# Exploring nanobody mutations against a molybdopterin synthase subunit

The target is the molybdopterin synthase sulfur carrier subunit from Pezizomycotina.

Target sequence: MSTSTTFQIHYFASASTYTGKQTERLPAPLPLPQLFDTLESMYPGIKEKVLTSCGVSLGDEYVDVEADIQVMIHPGDEVAVIPPVSSG

Starting nanobody, numbered sequentially along its chain: QVQLQESGGGLVQPGGSLRLSCAASGFTSDYDWMYWVRQAPEKGLEWVSTIIVKDGSPYYKDSVKGRFTVSRDNAKNTLYLQMNSLKPEDAAQYYCAKFSLRAAARGEDGESRGQGTQVTVSS

All structures and binding effects here are computational predictions, not experimental measurements.

## Phe99→Lys and Leu101→Met

Q: The starting nanobody is the first working design. What do Phe99→Lys and Leu101→Met do in its CDR3 loop?

A: The variant scores below the working design. Neither can be placed reliably on the target, so contacts cannot explain the difference.

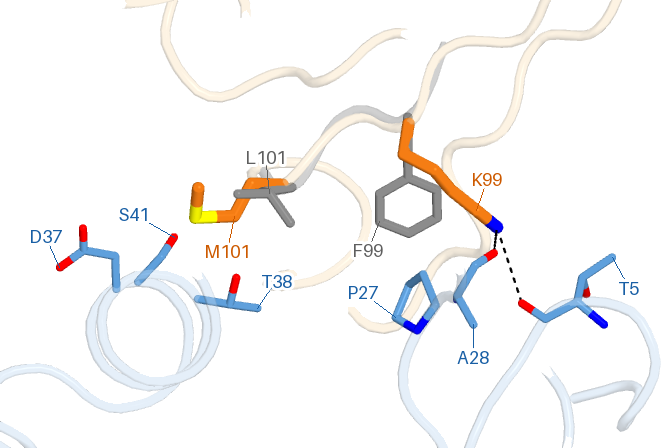
Phe99→Lys and Leu101→Met are overlaid near target Pro27, Thr38 and Ser41, with old side chains gray, new ones orange and target residues blue. Each close-up shows one of several predicted models, with close polar atoms joined by dashes; some don't hold up in repeat predictions, and the text doesn't count them.

## Tyr35→Trp and Ala105→Lys

Q: How does the binder fare with a larger ring in CDR1, Tyr35→Trp, and a positive charge in CDR3, Ala105→Lys?

A: This pair is expected to reduce affinity. The added bulk and charge leave the binding geometry unresolved.

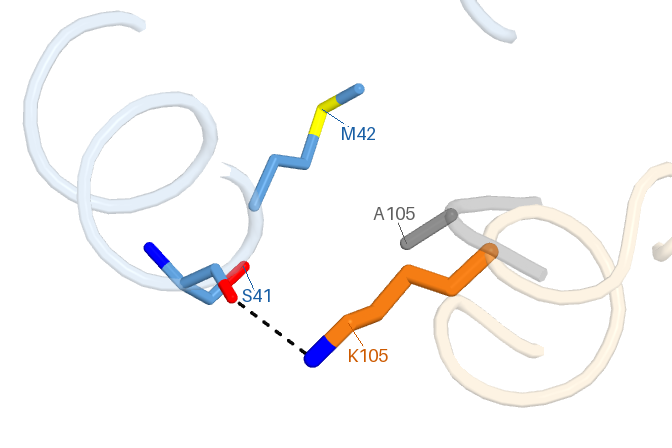
An overlay shows Ala105→Lys with target Ser41 and Met42.

## Trp33→Leu, Ala104→Tyr and Ala105→Tyr

Q: What if CDR1 loses an aromatic side chain through Trp33→Leu while CDR3 gains two through Ala104→Tyr and Ala105→Tyr?

A: The mutations are predicted to diminish binding. Tyrosines are common at antibody interfaces, but no dependable complex emerges with these.

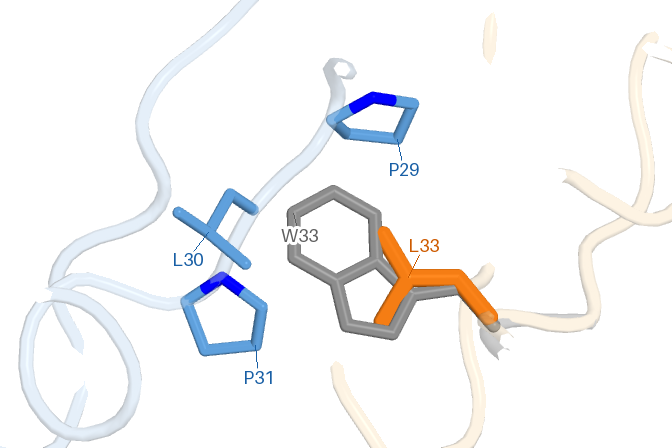
An overlay shows Trp33→Leu with target Pro29, Leu30 and Pro31.

## Trp33→Val, Leu101→His and Arg102→His

Q: What comes of combining a smaller CDR1 residue, Trp33→Val, with Leu101→His and Arg102→His in CDR3?

A: The combination scores below the working design. Its placement is too uncertain to say what the valine or either histidine touches.

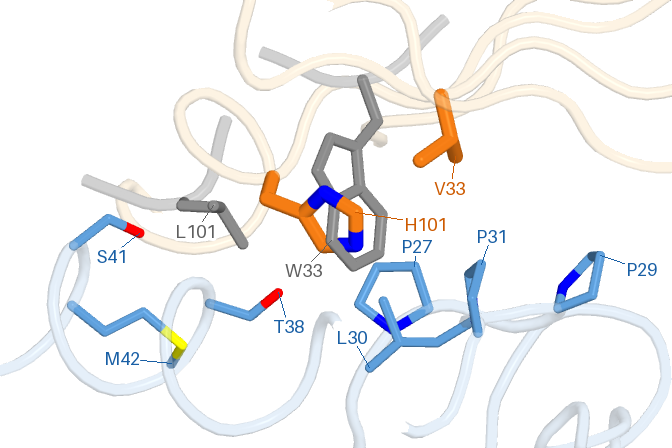
Leu101→His and Trp33→Val appear with target Pro27, Leu30, Thr38 and Met42.

## Tyr31→Phe and Leu101→Val

Q: Tyr31→Phe removes a hydroxyl from CDR1, and Leu101→Val shortens a CDR3 side chain. What is their effect?

A: Though chemically conservative, they are expected to reduce affinity. Again there is no trustworthy interface to interpret.

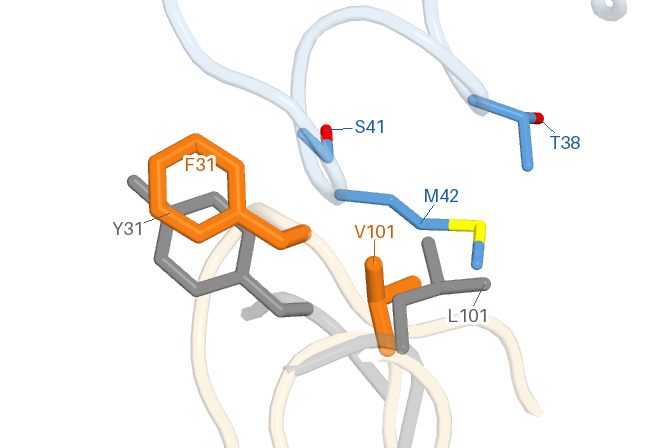
Leu101→Val and Tyr31→Phe appear with target Thr38, Ser41 and Met42.

## Leu101→Gln, Ala104→Tyr and Ala105→Phe

Q: Suppose CDR3 takes a polar amide, Leu101→Gln, and two rings, Ala104→Tyr and Ala105→Phe. What follows?

A: Binding is predicted to diminish, for reasons the uncertain structure cannot reveal. The starting nanobody remains the working design.

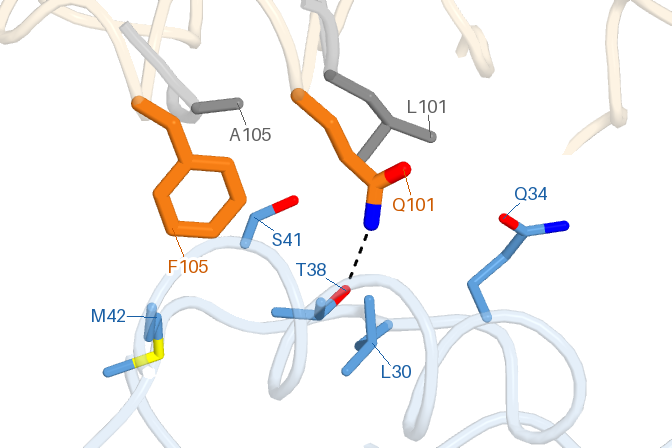
Leu101→Gln and Ala105→Phe are overlaid near target Thr38, Ser41 and Met42.

## Met34→Glu and Ala105→Gly

Q: What happens when Met34→Glu puts an acid in CDR1 and Ala105→Gly removes a methyl group from CDR3?

A: The pair is expected to enhance affinity greatly, and the variant becomes the working design. The nanobody now has a well-defined position on the target. Its Glu34 makes no lasting contact, and its Gly105 only grazes target Met42 and Tyr43.

The benefit is therefore probably indirect. Glycine allows backbone shapes that alanine disfavors, which may help CDR3 settle, while Glu34 might influence CDR1. This variant cannot separate their contributions.

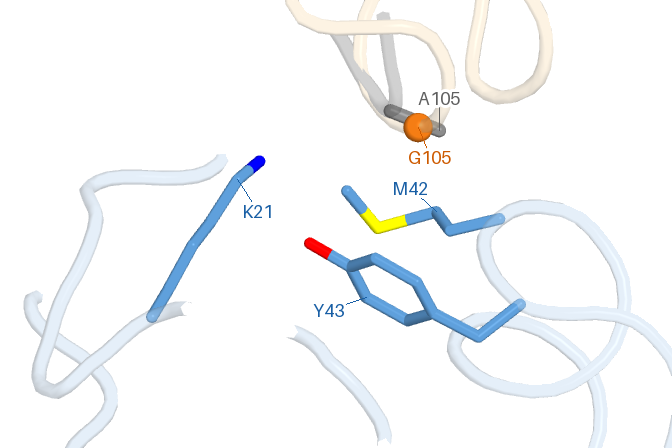
Ala105→Gly appears with target Lys21, Met42 and Tyr43.

## Arg102→Ala, Ala103→Glu and Gly105→Ala

Q: Arg102→Ala and Ala103→Glu make CDR3 more negative, and Gly105→Ala returns its methyl group. How does this compare?

A: It scores far below the working design. Binder position 102 loses a faint contact with target Ser41, and position 103 still has no steady partner. Binder Ala105 rests against target Met42, but elsewhere binder Trp47 and Tyr59 lose their packing with target Thr5 and Pro29, respectively. A closer fit at one spot may shift the nanobody away from others.

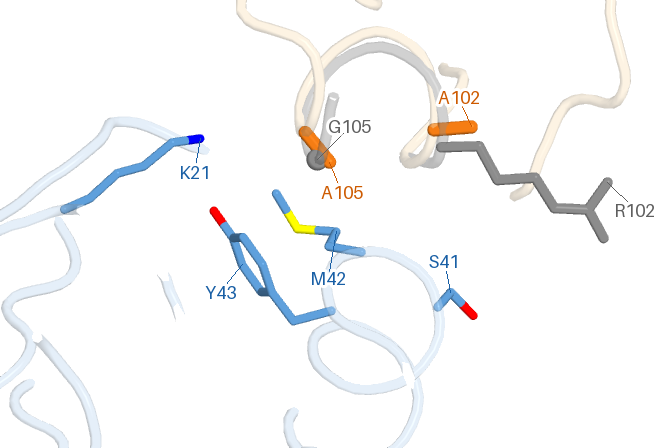
Gly105→Ala and Arg102→Ala appear with target Lys21, Ser41, Met42 and Tyr43.

## Trp33→Arg, Glu34→Met and Gly105→Ala

Q: What if Trp33→Arg accompanies two returns to the starting binder sequence, Glu34→Met and Gly105→Ala?

A: Together they are predicted to diminish binding sharply. Binder Trp33 lies against target Pro27, Leu30 and Thr38 and hydrogen-bonds to the target's Pro29 backbone; arginine keeps only the Pro27 contact. Binder Met34 has no steady target partner.

Binder Ala105 gains a backbone hydrogen bond to target Lys21 and packs against target Met42. These gains apparently cannot offset the losses, which extend to the packing of binder Trp47, Ile52 and Tyr59 with target Thr5, Pro31 and Pro29, respectively.

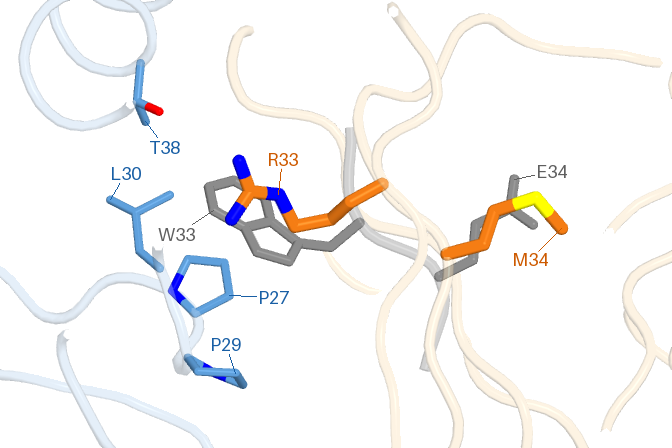
Trp33→Arg and Glu34→Met appear with target Pro27, Pro29, Leu30 and Thr38.

## Tyr59→Thr, Leu101→Asp and Ala104→Gly

Q: How does the binder respond to Tyr59→Thr in CDR2, with Leu101→Asp and Ala104→Gly in CDR3?

A: A large reduction in affinity is expected, and the binding geometry becomes uncertain. In the working design, Tyr59 covers target Pro29, Pro31 and Met72, binder Leu101 meets the target helix at Thr38, Ser41 and Met42, and binder Ala104 makes a backbone hydrogen bond to target Lys21. Threonine probably lacks the ring's reach, aspartate may be costly to bury, and glycine could loosen the loop.

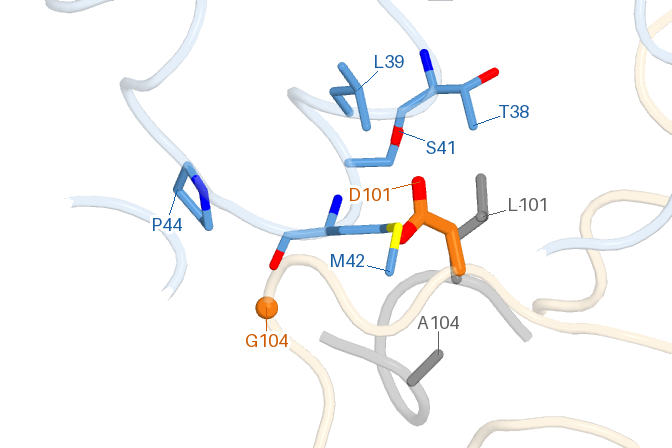
Leu101→Asp and Ala104→Gly are overlaid near target Thr38, Ser41 and Met42.

## Trp33→Phe, Arg102→Ala and Ala103→Glu

Q: What does a smaller aromatic in CDR1, Trp33→Phe, do alongside Arg102→Ala and Ala103→Glu?

A: This set is predicted to boost binding, and all three mutations join the working design. Binder Phe33 keeps tryptophan's packing against target Pro27 and Leu30, but gives up the contact with target Thr38 and the hydrogen bond to target Pro29. Binder Ala102 brushes target Ser41, as arginine does, and binder Glu103 has no stable contact.

These contacts do not explain the gain. However, the same two CDR3 mutations score poorly alongside Gly105→Ala, which casts suspicion on that alanine.

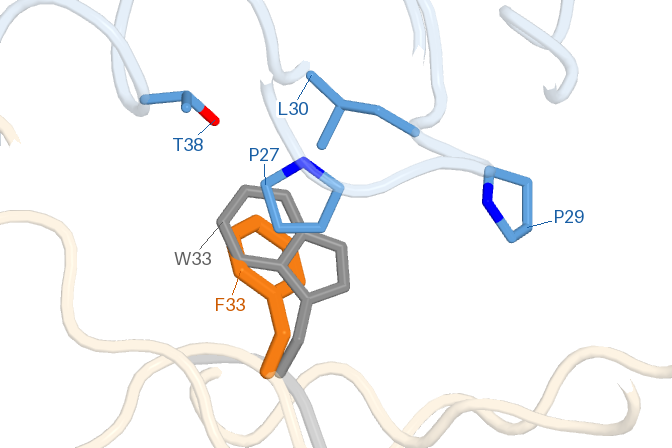
Trp33→Phe appears with target Pro27, Pro29, Leu30 and Thr38.

## Glu34→Met and Gly105→Ala

Q: With Phe33 now in the binder, what is the effect of Glu34→Met and Gly105→Ala?

A: The variant scores far below the working design and can no longer be placed reliably. Binder Glu34 has no steady contact to lose, and Gly105 only skims target Met42 and Tyr43. This supports the inference that one or both matter through loop shape.

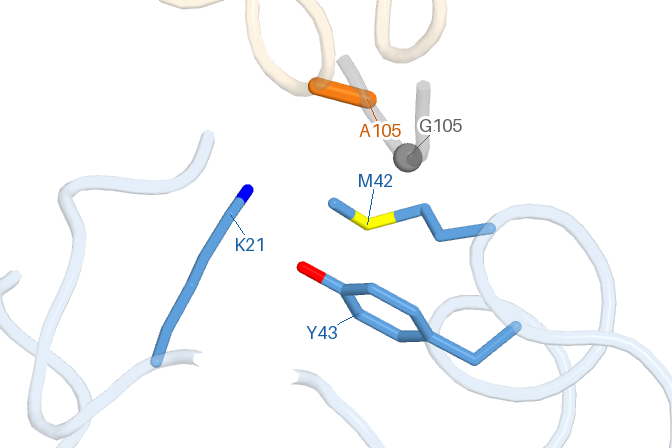
Gly105→Ala appears with target Lys21, Met42 and Tyr43.

## Phe33→Leu and Phe99→His

Q: What happens when two binder phenylalanines change together, through Phe33→Leu and Phe99→His?

A: The pair is expected to reduce affinity greatly, leaving no well-defined complex. In the working design, Phe33 sits against target Pro27 and Leu30, and binder Phe99 against target Met1, Leu26 and Pro27. Aromatic faces pack well on proline rings. Leucine lacks such a face and histidine is smaller and more polar than phenylalanine, so either could weaken this cluster.

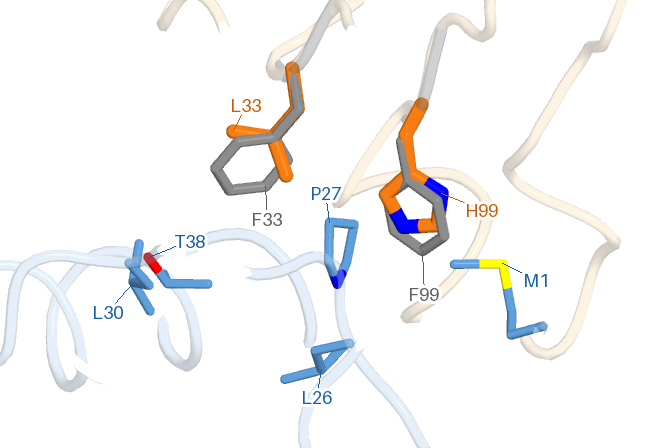
Phe33→Leu and Phe99→His are overlaid near target Met1, Leu26, Pro27 and Leu30.

## Phe33→Asn and Phe99→Asn

Q: How do amides fare at the same binder positions, with Phe33→Asn and Phe99→Asn?

A: Predicted binding diminishes steeply, and the new contacts cannot be assigned. Asparagine is short and favors hydrogen-bond partners, so it probably suits the nonpolar side chains of target Leu26, Pro27 and Leu30 less well than the rings do.

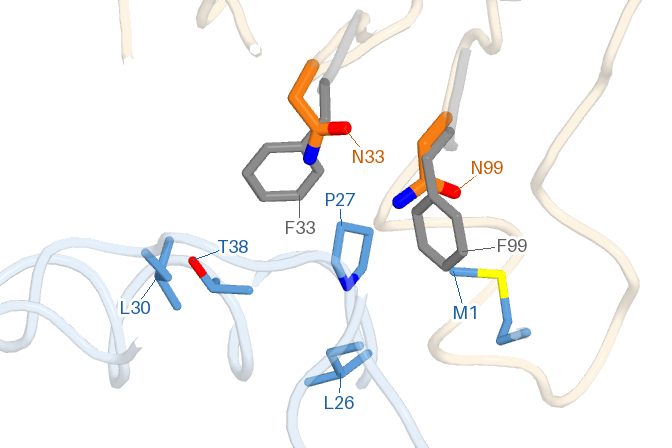
Phe33→Asn and Phe99→Asn are overlaid near target Met1, Leu26, Pro27 and Leu30.

## Tyr35→Phe, Phe99→Asn and Leu101→Asn

Q: What if the binder keeps Phe33 and takes Tyr35→Phe, Phe99→Asn and Leu101→Asn?

A: The result scores far below the working design, with no reliable placement. Binder Tyr35 has only light contact with target Met1 and Pro27. The likelier cost is replacing the binder's hydrophobic Phe99 and Leu101, which engage the target's strand and helix, although no mutation is isolated.

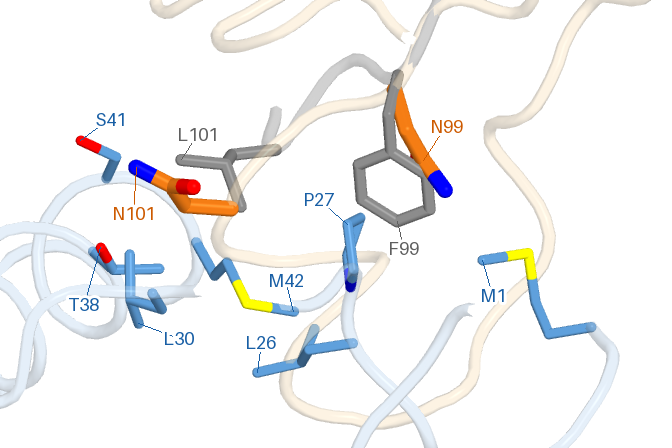
Leu101→Asn and Phe99→Asn are overlaid near target Leu26, Pro27, Thr38 and Met42.

## Tyr35→Asn and Leu101→His

Q: With binder Phe33 and Phe99 both retained, what do Tyr35→Asn and Leu101→His do?

A: They are predicted to diminish binding greatly, and the interface becomes uncertain. Histidine's polar ring may fit poorly where leucine nestles against target Thr38, Ser41 and Met42. Binder Tyr35 could also support neighboring side chains despite its slight target contact.

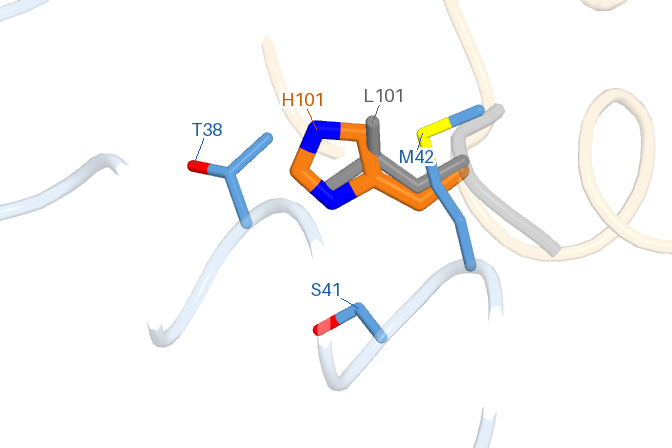
Leu101→His is overlaid near target Thr38, Ser41 and Met42.

## Asp55→Gly, Ala102→Arg and Gly105→Ala

Q: What follows from Asp55→Gly in CDR2, combined with Ala102→Arg and Gly105→Ala in CDR3?

A: Expected affinity falls a long way, and no dependable complex remains. Glycine removes the side chain of binder Asp55, a residue that hydrogen-bonds to target Gln34. Binder Arg102 is compatible with an earlier working design, so that lost bond or the methyl at binder position 105 seems the more plausible cause.

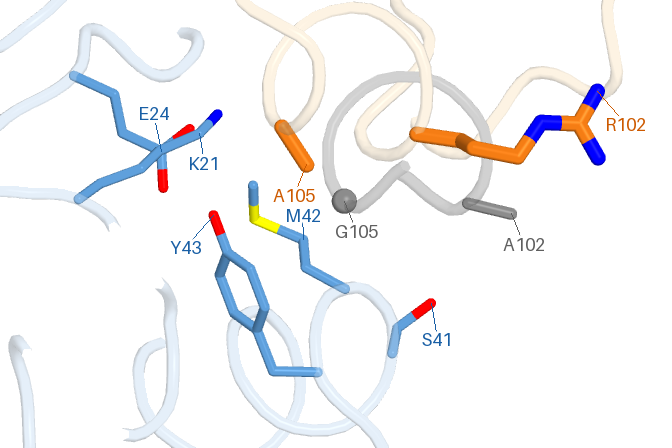
Gly105→Ala and Ala102→Arg appear with target Lys21, Ser41, Met42 and Tyr43.

## Ile52→Leu, Asp55→Asn and Gly105→Ile

Q: How do two conservative CDR2 mutations, Ile52→Leu and Asp55→Asn, fare with Gly105→Ile?

A: This variant scores far below the working design, and its contacts are unresolved. Leucine's different branching could disturb the fit of binder Ile52 against target Pro31, while asparagine could in principle still hydrogen-bond to target Gln34. Isoleucine at binder position 105 may restrict the backbone or crowd target Met42 and Tyr43.

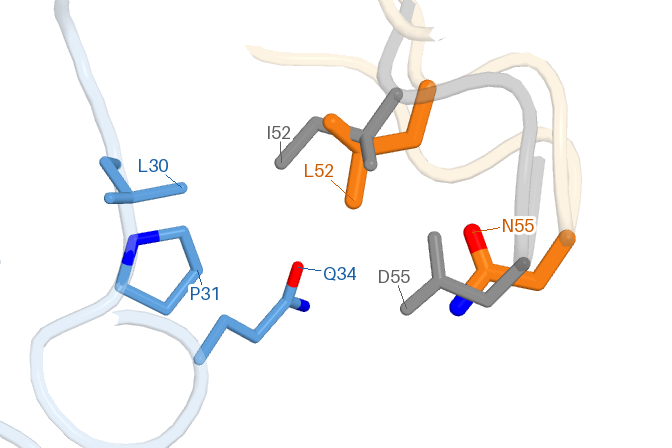
Ile52→Leu and Asp55→Asn are overlaid near target Leu30, Pro31 and Gln34.

## The final design and what the target wants

The best design carries Trp33→Phe, Met34→Glu, Arg102→Ala, Ala103→Glu and Ala105→Gly. It scores far above the starting nanobody, and its interface is predicted with confidence.

Final sequence: QVQLQESGGGLVQPGGSLRLSCAASGFTSDYDFEYWVRQAPEKGLEWVSTIIVKDGSPYYKDSVKGRFTVSRDNAKNTLYLQMNSLKPEDAAQYYCAKFSLAEAGRGEDGESRGQGTQVTVSS

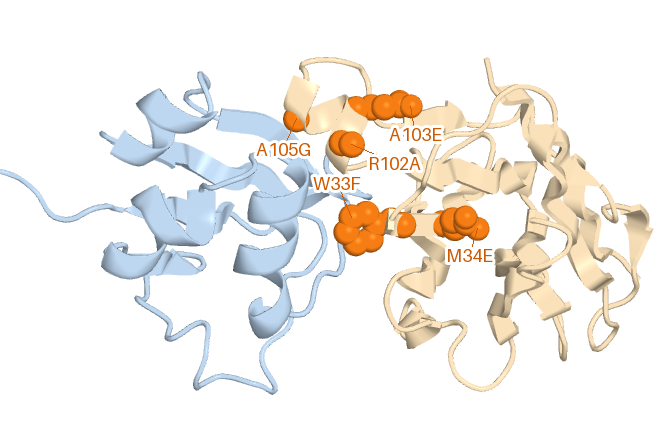
The whole complex shows the target in pale blue and the binder in pale orange, with mutated side chains as orange spheres.

The predictions favor a hydrophobic center. Binder Phe33 and Phe99 supply nonpolar rings around target Pro27, and binder Leu101 supplies an aliphatic side chain for the target helix at Thr38, Ser41 and Met42. Nearby, the binder's branched Ile52 meets target Pro31, and its aromatic Tyr59 covers target Pro29, Pro31 and Met72. The framework contributes too: Val37, Leu45 and Trp47 gather around target Thr5, with the tryptophan also reaching target Pro29.

Polar links complete the modelled interface. Binder Lys54 forms a salt bridge with target Asp37, and binder Asp55 hydrogen-bonds to target Gln34. Binder Leu45 and Ala104 make backbone hydrogen bonds to target Ser4 and Lys21, respectively.

The predictions also favor keeping binder Glu34 and Gly105 together, although they contribute little direct contact. They disfavor replacing that glycine with alanine or isoleucine, losing the ring at binder position 33 or 59, and putting polar residues at binder positions 99 and 101. Because every variant combines mutations, each single-position preference remains an inference.